# A helical minibinder against the Cyn operon transcriptional activator

We begin with a 72-residue minibinder, two helices joined by a loop, lying against the Cyn operon transcriptional activator from Eubacteriales.

Here is the target: MTTRDMAYIVSIAEEQSITRAAAKMYMAQPALSQCVQKVEKELGVTIFHRQPNGVKLTAEGECFLEFAKKTLTEQKTMEKKLLDLQNSDRGVVQLGFTGMQAMYVLPYFLPQFKEKYPSIDIVMTEATSEDIEEKLIKGEVEVGIVHPPLLREELEYFEINHDEMVIVPRSNSRYHKMIYYRDDDPMPYLDVEFLRNEPLIVTQSWQRSRMVCEQIFDKMGFYPPIKQVSRNLSTLDALAQVDYGTVLLPSKQLSDALRRRGVYKIDPAYSVPYTFNVAVLKNAYLSSPAEKLVEFLKEIRGTF

And here is the starting design: SMTEEMILFLQDIMKDLQFMLRKTEDAGPKDPKNKKIIKTLKEIMKPLAKEIQKLEKAFAKEEAEEAKANGN

Modelled complex:
């Protein structure tokens, strides 16, 4: 039984199907099935029960899966330690970040980091906050920058900057009479009653940006109608630029075109933070390059 | 009306100032040079916001008076 066999079993458990796992790994299904049968024979147990729509773990399979996951994690830890021993100031770190962070945040810090650590290469993985967290747990990235809600107990989070949602109204809507100012803030606010019947362009219901918007709506006591759903905040920005609909966008992560047109703050009574948070796997060995990146991000806290 | 035209004019000026403030904050709000610019912009923007609010109240009063005159 090898660590390759363990990885096969983990993949089958994740897919709940030998056929899907084989496709994902570019293997013939009979070959993967034979690998499973070999492991079961060597251990003297059944790991998977056949089901009408795939497979399900046995109790013995759950036991094996726990061991297999721990073993694969320790193998990755050993490999990181060996690389660190060979090249303490060199290496590669896998960084997960969102598309909007790529446009508005990474250009700020990446050149500075590369100047300080010219021998560290960053492998850039762009995904949603949700996908980044999953990749961190699976070990596919080592460092992530994510937005709340911070839902994964497997991860450690360090806030590195503040952000908030702002309203970008359609230019042809009658919002001008609902603009107001607070004594302690020269930036304009928009009365949330504007949103009551205003059709919004929003992200998918499972995305963190959408969850923050819904927390705002909960505080308001009503939910605006939805005109369009899109996966990408950059798409919301682009559609708002052509007045397809009203959007809520993070204040630090929106286009100059929208900023020039006017963006409006949400009253503190309803506002929900959209903070930038560095995330790493809890209780895991952090490679030397990843450790340096995390410390660098802490050093620039609040500067962007 | 003349009041409405003044409101729209001052709002356009305010939008330019708000954009400059955001761009300066994006460039690094803790930089001493940028802190000075941010402070100056906020000092300009506060009285402008109050003037816009004052004109908005005056405009609402004009509309109410016009509606009363037109409603017989």
């Amino acid at each position: 039984m090898t660590t390759r066999d363990m990885a096969y079993i983990v993949s089958i458990a994740e897919e709940q199907s030998i056929t899907r796992a084989a496709a994902k790994m570019y293997m013939a299904q009979p070959a993967l099935s034979q690998c499973v049968q070999k492991v079961e024979k060597e251990l003297g147990v059944t790991i998977f029960h056949r089901q009408p729509n795939g497979v399900k773990l046995t109790a013995e399979g759950e036991c094996f899966l726990e061991f297999a996951k721990k073993t694969l994690t320790e193998q990755k830890t050993m490999e990181k330690k060996l690389l660190d021993l060979q090249n303490s100031d060199r290496g590669v770190v896998q960084l997960g970040f969102t598309g909007m962070q790529a446009m508005y945040v990474l250009p700020y810090f990446l050149p500075q980091f590369k100047e300080k650590y010219p021998s560290i290469d960053i492998v850039m993985t762009e995904a949603t906050s949700e996908d980044i967290e999953e990749k961190l747990i699976k070990g596919e990235v080592e460092v992530g920058i994510v937005h709340p809600p911070l839902l994964r107990e497997e991860l450690e989070y360090f806030e590195i900057n503040h952000d908030e949602m702002v309203i970008v109204p359609r230019s042809n809507s009658r919002y001008h009479k609902m603009i107001y100012y607070r004594d302690d803030d020269p930036m304009p606010y928009l009365d949330v009653e504007f949103l009551r019947n205003e059709p919004l362009i929003v992200t998918q219901s499972w995305q963190r940006s959408r969850m923050v918007c819904e927390q705002i709506f909960d505080k308001m006591g009503f939910y605006p109608p939805i005109k369009q759903v899109s996966r990408n905040l950059s798409t919301l920005d682009a559609l708002a630029q052509v007045d397809y609909g009203t959007v809520l966008l993070p204040s630090k992560q929106l286009s100059d075109a929208l900023r020039r047109r006017g963006v409006y703050k949400i009253d503190p009574a309803y506002s929900v933070p959209y903070t930038f948070n560095v995330a790493v796997l809890k209780n895991a060995y952090l490679s030397s390059p990843a450790e340096k990146l995390v410390e660098f991000l802490k050093e620039i806290r609040g500067t962007f | 009306s003349m009041t409405e035209e003044m409101i729209l004019f001052l709002q356009d000026i305010m939008k330019d100032l708000q954009f400059m403030l955001r761009k300066t904050e994006d460039a690094g709000p803790k930089d001493p040079k940028n802190k000075k610019i941010i402070k100056t912009l906020k000092e300009i923007m506060k009285p402008l916001a109050k003037e816009i609010q004052k004109l908005e109240k005056a405009f609402a009063k004009e509309e109410a008076e016009e509606a009363k005159a037109n409603g017989n």

Every target residue we meet is numbered above 100, so lower numbers always mean the binder. On helix 1, K15 hydrogen-bonds to the backbone of R261, Q18 rests against M187 and P188, and F19 lies across D256, R259 and R260. K23 and D26 form salt bridges with D256 and R259, respectively. Helix 2 runs past P186 and Y181 to a salt bridge between E63 and K177.

All the structures, and all the verdicts on binding, come from computation rather than measurement. Each trial modifies the best design so far, which we call the reference, and is compared with it.

## Trial 1: M14Y

We start on helix 1 with M14Y, which is expected to hurt badly. The methionine only grazes Y181 and P186, yet with tyrosine the binder cannot be placed reliably on the target. Perhaps the space is too tight for a rigid ring.

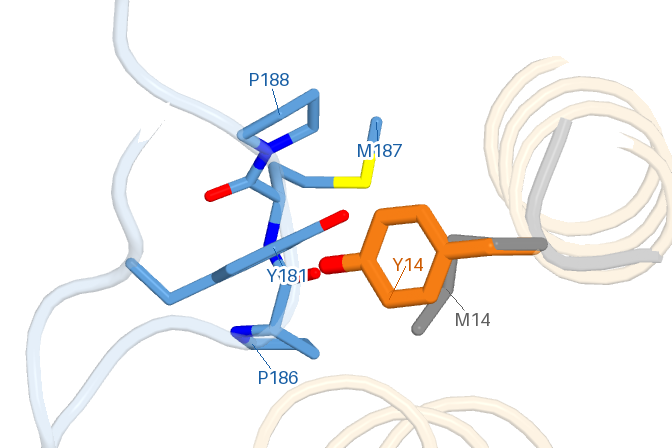
M14Y, laid onto the reference pose near Y181, P186, M187 and P188, with the old side chain gray, the new one orange and target residues blue. Each close-up shows one of several predicted models, with close polar atoms joined by dashes; the description keeps to bonds found in a majority of the models.

## Trial 2: M14L

At the same position, M14L is expected to hurt, though less severely. Again, light contact with Y181 and P186 gives way to an uncertain placement. Leucine is hydrophobic and about methionine's size, so the site may prefer a flexible, unbranched chain.

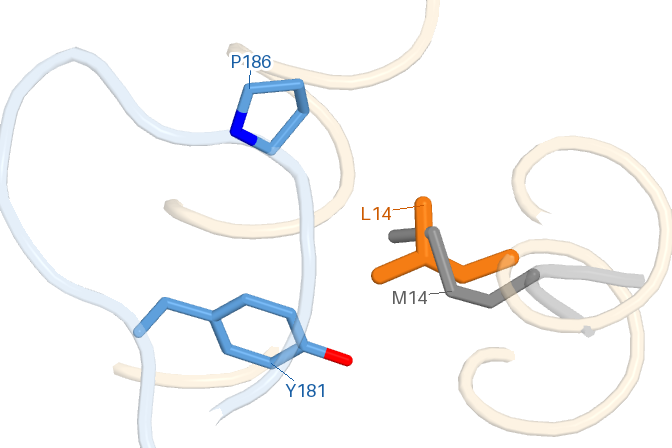
M14L beside the target's Y181 and P186.

## Trial 3: Q18V

One turn along, Q18V is expected to help a great deal. Valine meets M187 and P188 just as glutamine does, but these nonpolar partners probably suit a small hydrocarbon better than an amide. Elsewhere, E4 gains a hydrogen bond to H176, Q11 bonds to that residue's backbone, and M14 reaches P188. This variant becomes the reference.

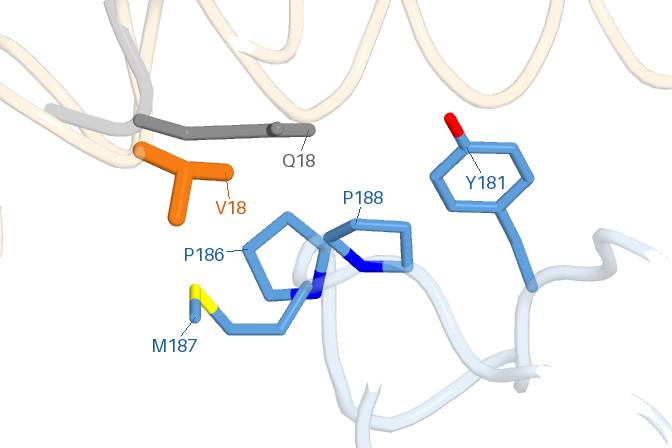
Q18V among the target's Y181, P186, M187 and P188.

## Trial 4: F19I+D26I+K30Y

Now take F19I+D26I+K30Y, a combination expected to hurt badly. I19 keeps R259 and R260 but loses D256. I26 gives up the salt bridge to R259 and merely brushes Y108. In the loop, Y30 stays against T303 without lysine's hydrogen bond to the R301 backbone.

The K23 bridge to D256 also goes, while R22 and K23 end up near the target's positive R259 and R260. Spoiled charge pairing is a plausible cause, though we cannot single out one mutation.

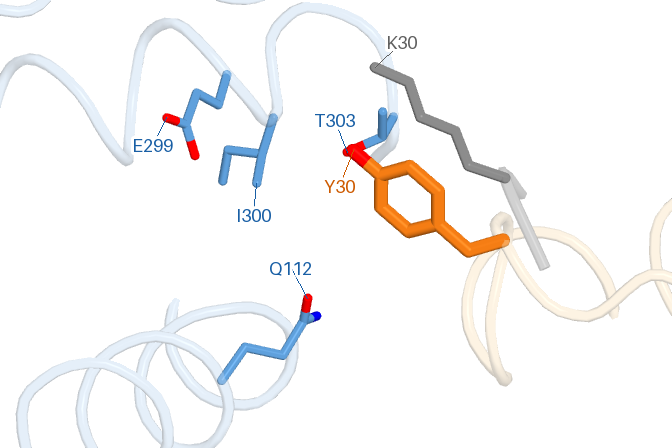
K30Y near the target's Q112, E299, I300 and T303, with the old binder laid onto the new pose.

## Trial 5: L8N+F19V+L21M

Together, L8N+F19V+L21M are expected to hurt greatly. In the reference, L8 leans on H176, F19 covers D256, R259 and R260, and L21 skims M187. The variant has no dependable bound structure, so we can only suspect that losing hydrophobic surface at positions 8 and 19 is costly.

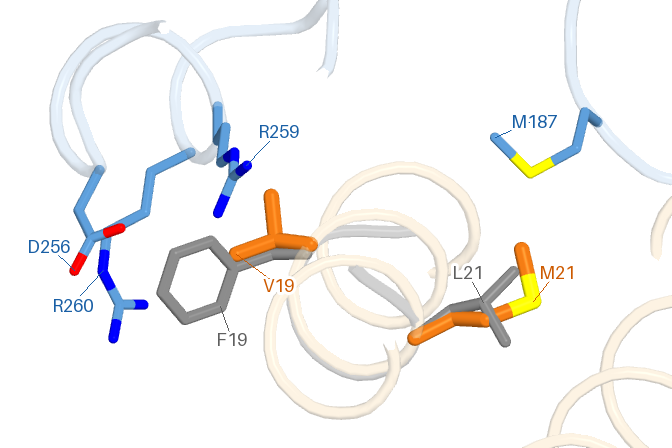
F19V+L21M, laid onto the reference pose beside the target's M187, D256, R259 and R260.

## Trial 6: K42F+I52F+E56M

Over on helix 2, K42F+I52F+E56M is expected to help. F42 keeps lysine's contact with P186. F52 touches I179 as well as isoleucine's partner, Y181. M56 settles against K177, whereas glutamate hardly reaches I179.

Helix 1 adjusts too. E4 gains a salt bridge with R174 and packing against H176, Q11 moves its hydrogen bond from the H176 backbone to Y175, M14 leaves P188, and K15 loses a bond to Y175. Fuller nonpolar coverage may explain the gain, but the credit belongs to the set. All three mutations enter the reference.

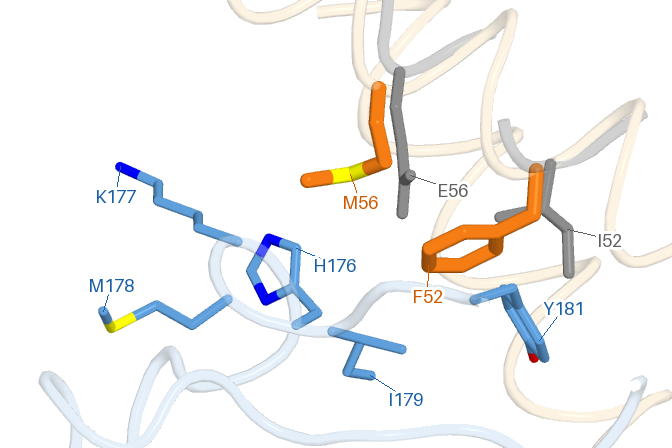
I52F+E56M beside the target's H176, K177, M178, I179 and Y181.

## Trial 7: Q11K

What about Q11K? It is expected to hurt. Glutamine hydrogen-bonds to Y175 and Y264 while touching I179. Lysine lies along Y175, H176 and I179 but makes neither bond, and K15 loses its bond to the R261 backbone while gaining contact with R260. The site seems to prefer an amide, which can both donate and accept hydrogen bonds.

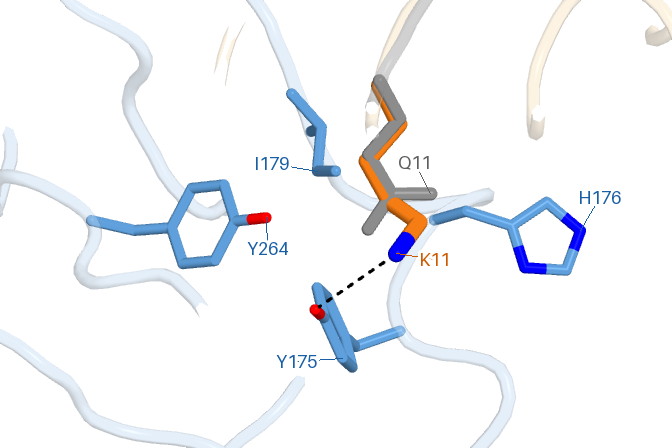
Q11K among the target's Y175, H176, I179 and Y264.

## Trial 8: M56Y

Next comes M56Y, expected to hurt severely. Both side chains lie against K177, and the only contact lost is E4's packing against H176. That does little to explain so large an effect.

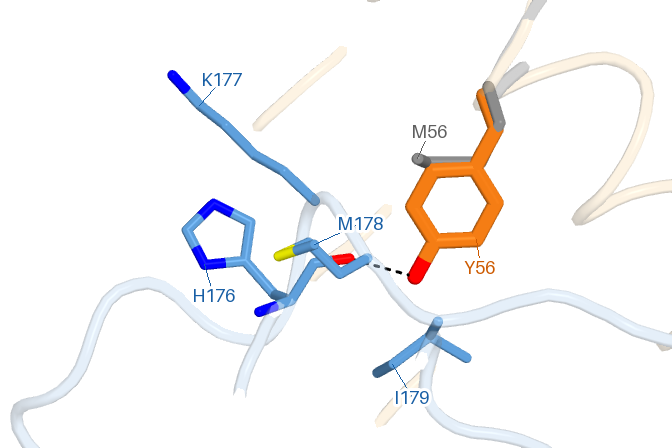
M56Y alongside the target's H176, K177, M178 and I179.

## Trial 9: M14H+Q53R+E63M

Spanning both helices, M14H+Q53R+E63M is expected to hurt a great deal. In the reference, M14 and Q53 both touch Y181, and E63 pairs with K177. The variant cannot be positioned with confidence. That echoes the other replacements of M14, but removing E63's charge or adding an arginine could also contribute.

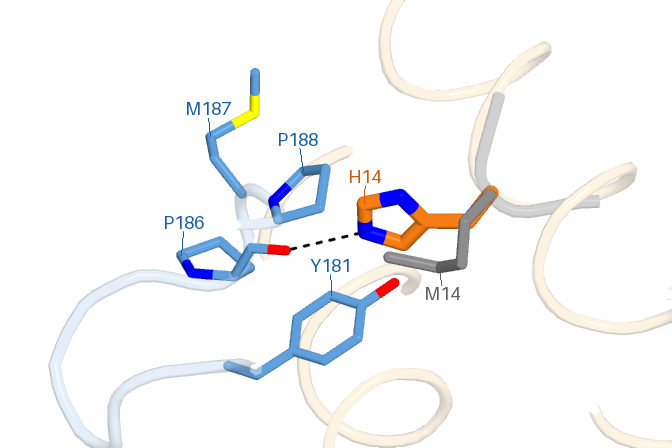
M14H near the target's Y181, P186, M187 and P188.

## Trial 10: M56Q

With M56Q, binding is expected to stay about the same. Glutamine trades methionine's contact with K177 for hydrogen bonds to the backbone of H176 and I179, apparently an even exchange. So this position need not be hydrophobic. The reference keeps M56.

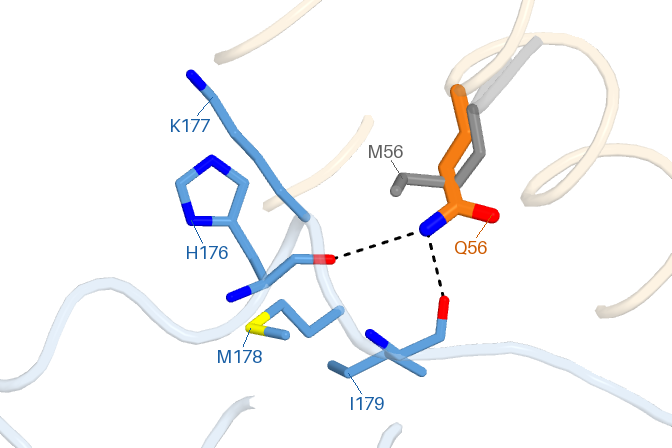
M56Q next to the target's H176, K177, M178 and I179.

## Trial 11: E63Y

Farther down helix 2, E63Y is expected to hurt badly. Glutamate's salt bridge with K177 disappears, and tyrosine finds no lasting partner. Because this mutation comes alone, it is our clearest hint that the charge pair matters.

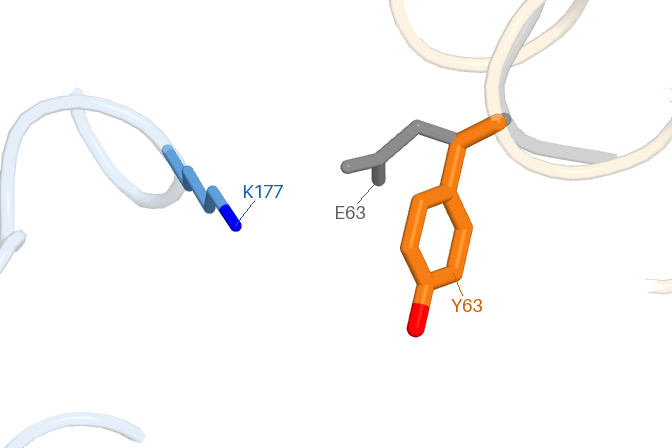
E63Y and the target's K177.

## Trial 12: K15R+F52W

The pair K15R+F52W is expected to make little difference. R15 stays against R261 and G262 but lacks lysine's bond to the R261 backbone. W52 still covers I179 and Y181 and adds a hydrogen bond to the I179 backbone, while Q53 slips off Y181. The mutations may each be neutral, or they may cancel. Neither is carried forward.

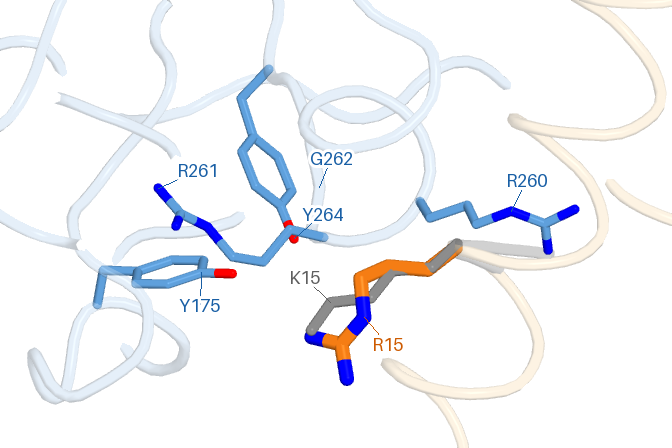
K15R among the target's Y175, R260, R261, G262 and Y264.

## Trial 13: K46N+M56Y

Consider K46N+M56Y, which is expected to hurt greatly. Position 46 touches P186 either way. This time Y56 spreads over H176, K177 and I179 and bonds to the H176 backbone. Meanwhile Q11 moves against H176 and loses its bonds to Y175 and Y264, and E4 loses its packing against H176.

Since M56Y alone fares so poorly, tyrosine is the likelier cause. Its bulk may disturb helix 1's hold on the target, outweighing its own new contacts.

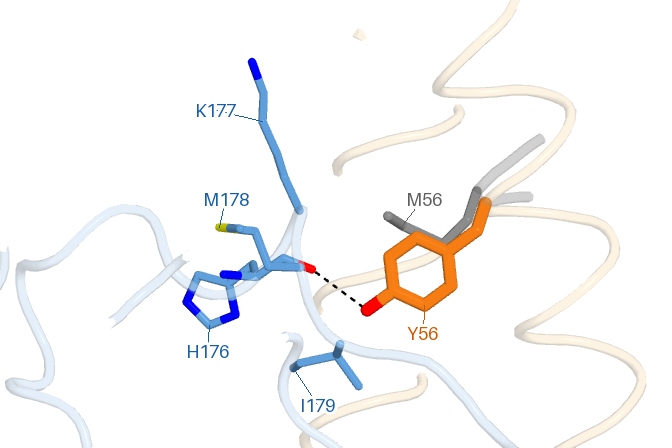
M56Y with the target's H176, K177, M178 and I179.

## Trial 14: R22Y+F42K

Now we try R22Y+F42K, and it is expected to help. R22 lies against R259, placing two positive groups together. Tyrosine keeps that contact without the charge and also reaches the nonpolar M187 and V263. Position 42 returns to lysine and still touches P186, although K46 no longer does. The contacts point to Y22 as the source of the gain, but it is not tested alone. Both mutations join the reference.

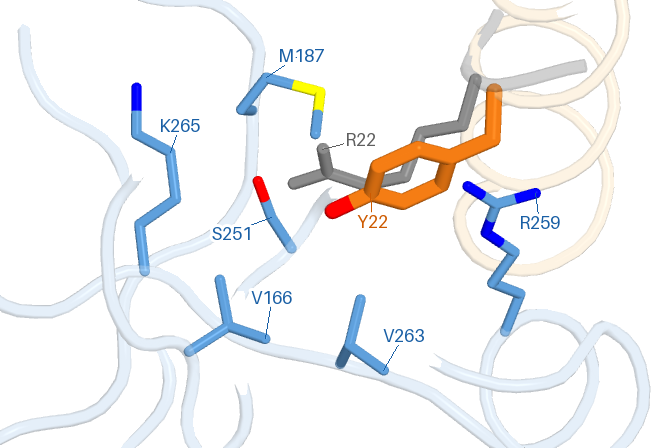
R22Y among the target's V166, M187, S251, R259, V263 and K265.

## The design with Q18V+R22Y+I52F+E56M

That reference is the best of the series. It is predicted to bind far better than the starting design, and its interface is modelled with confidence.

Here is its sequence: SMTEEMILFLQDIMKDLVFMLYKTEDAGPKDPKNKKIIKTLKEIMKPLAKEFQKLMKAFAKEEAEEAKANGN

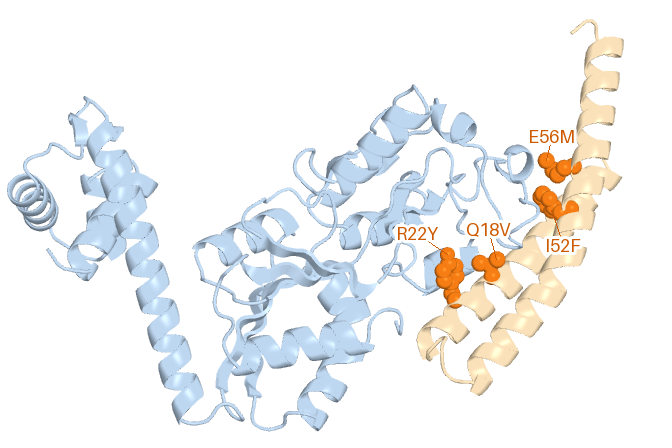
The whole complex, with the target pale blue, the binder pale orange and the side chains of Q18V+R22Y+I52F+E56M as orange spheres.

So what does this target want? Around its M187, P188 and Y181, the predictions favor well-fitted nonpolar side chains: a small valine at binder position 18 and a flexible methionine at 14. They also favor aromatic rings at 22, toward M187, R259 and V263, and at 52, over I179 and Y181, along with keeping L8 and F19, though that evidence comes from combined mutations.

Around this core, they favor matched polar partners: glutamine at 11 for Y175 and Y264, glutamate at 63 for K177 and, less certainly, K23 and D26 opposite D256 and R259. At 56, a slender chain such as methionine or glutamine serves.

They argue against tyrosine at 14, 56 or 63, leucine at 14, lysine at 11, and giving up salt bridges for hydrophobic bulk.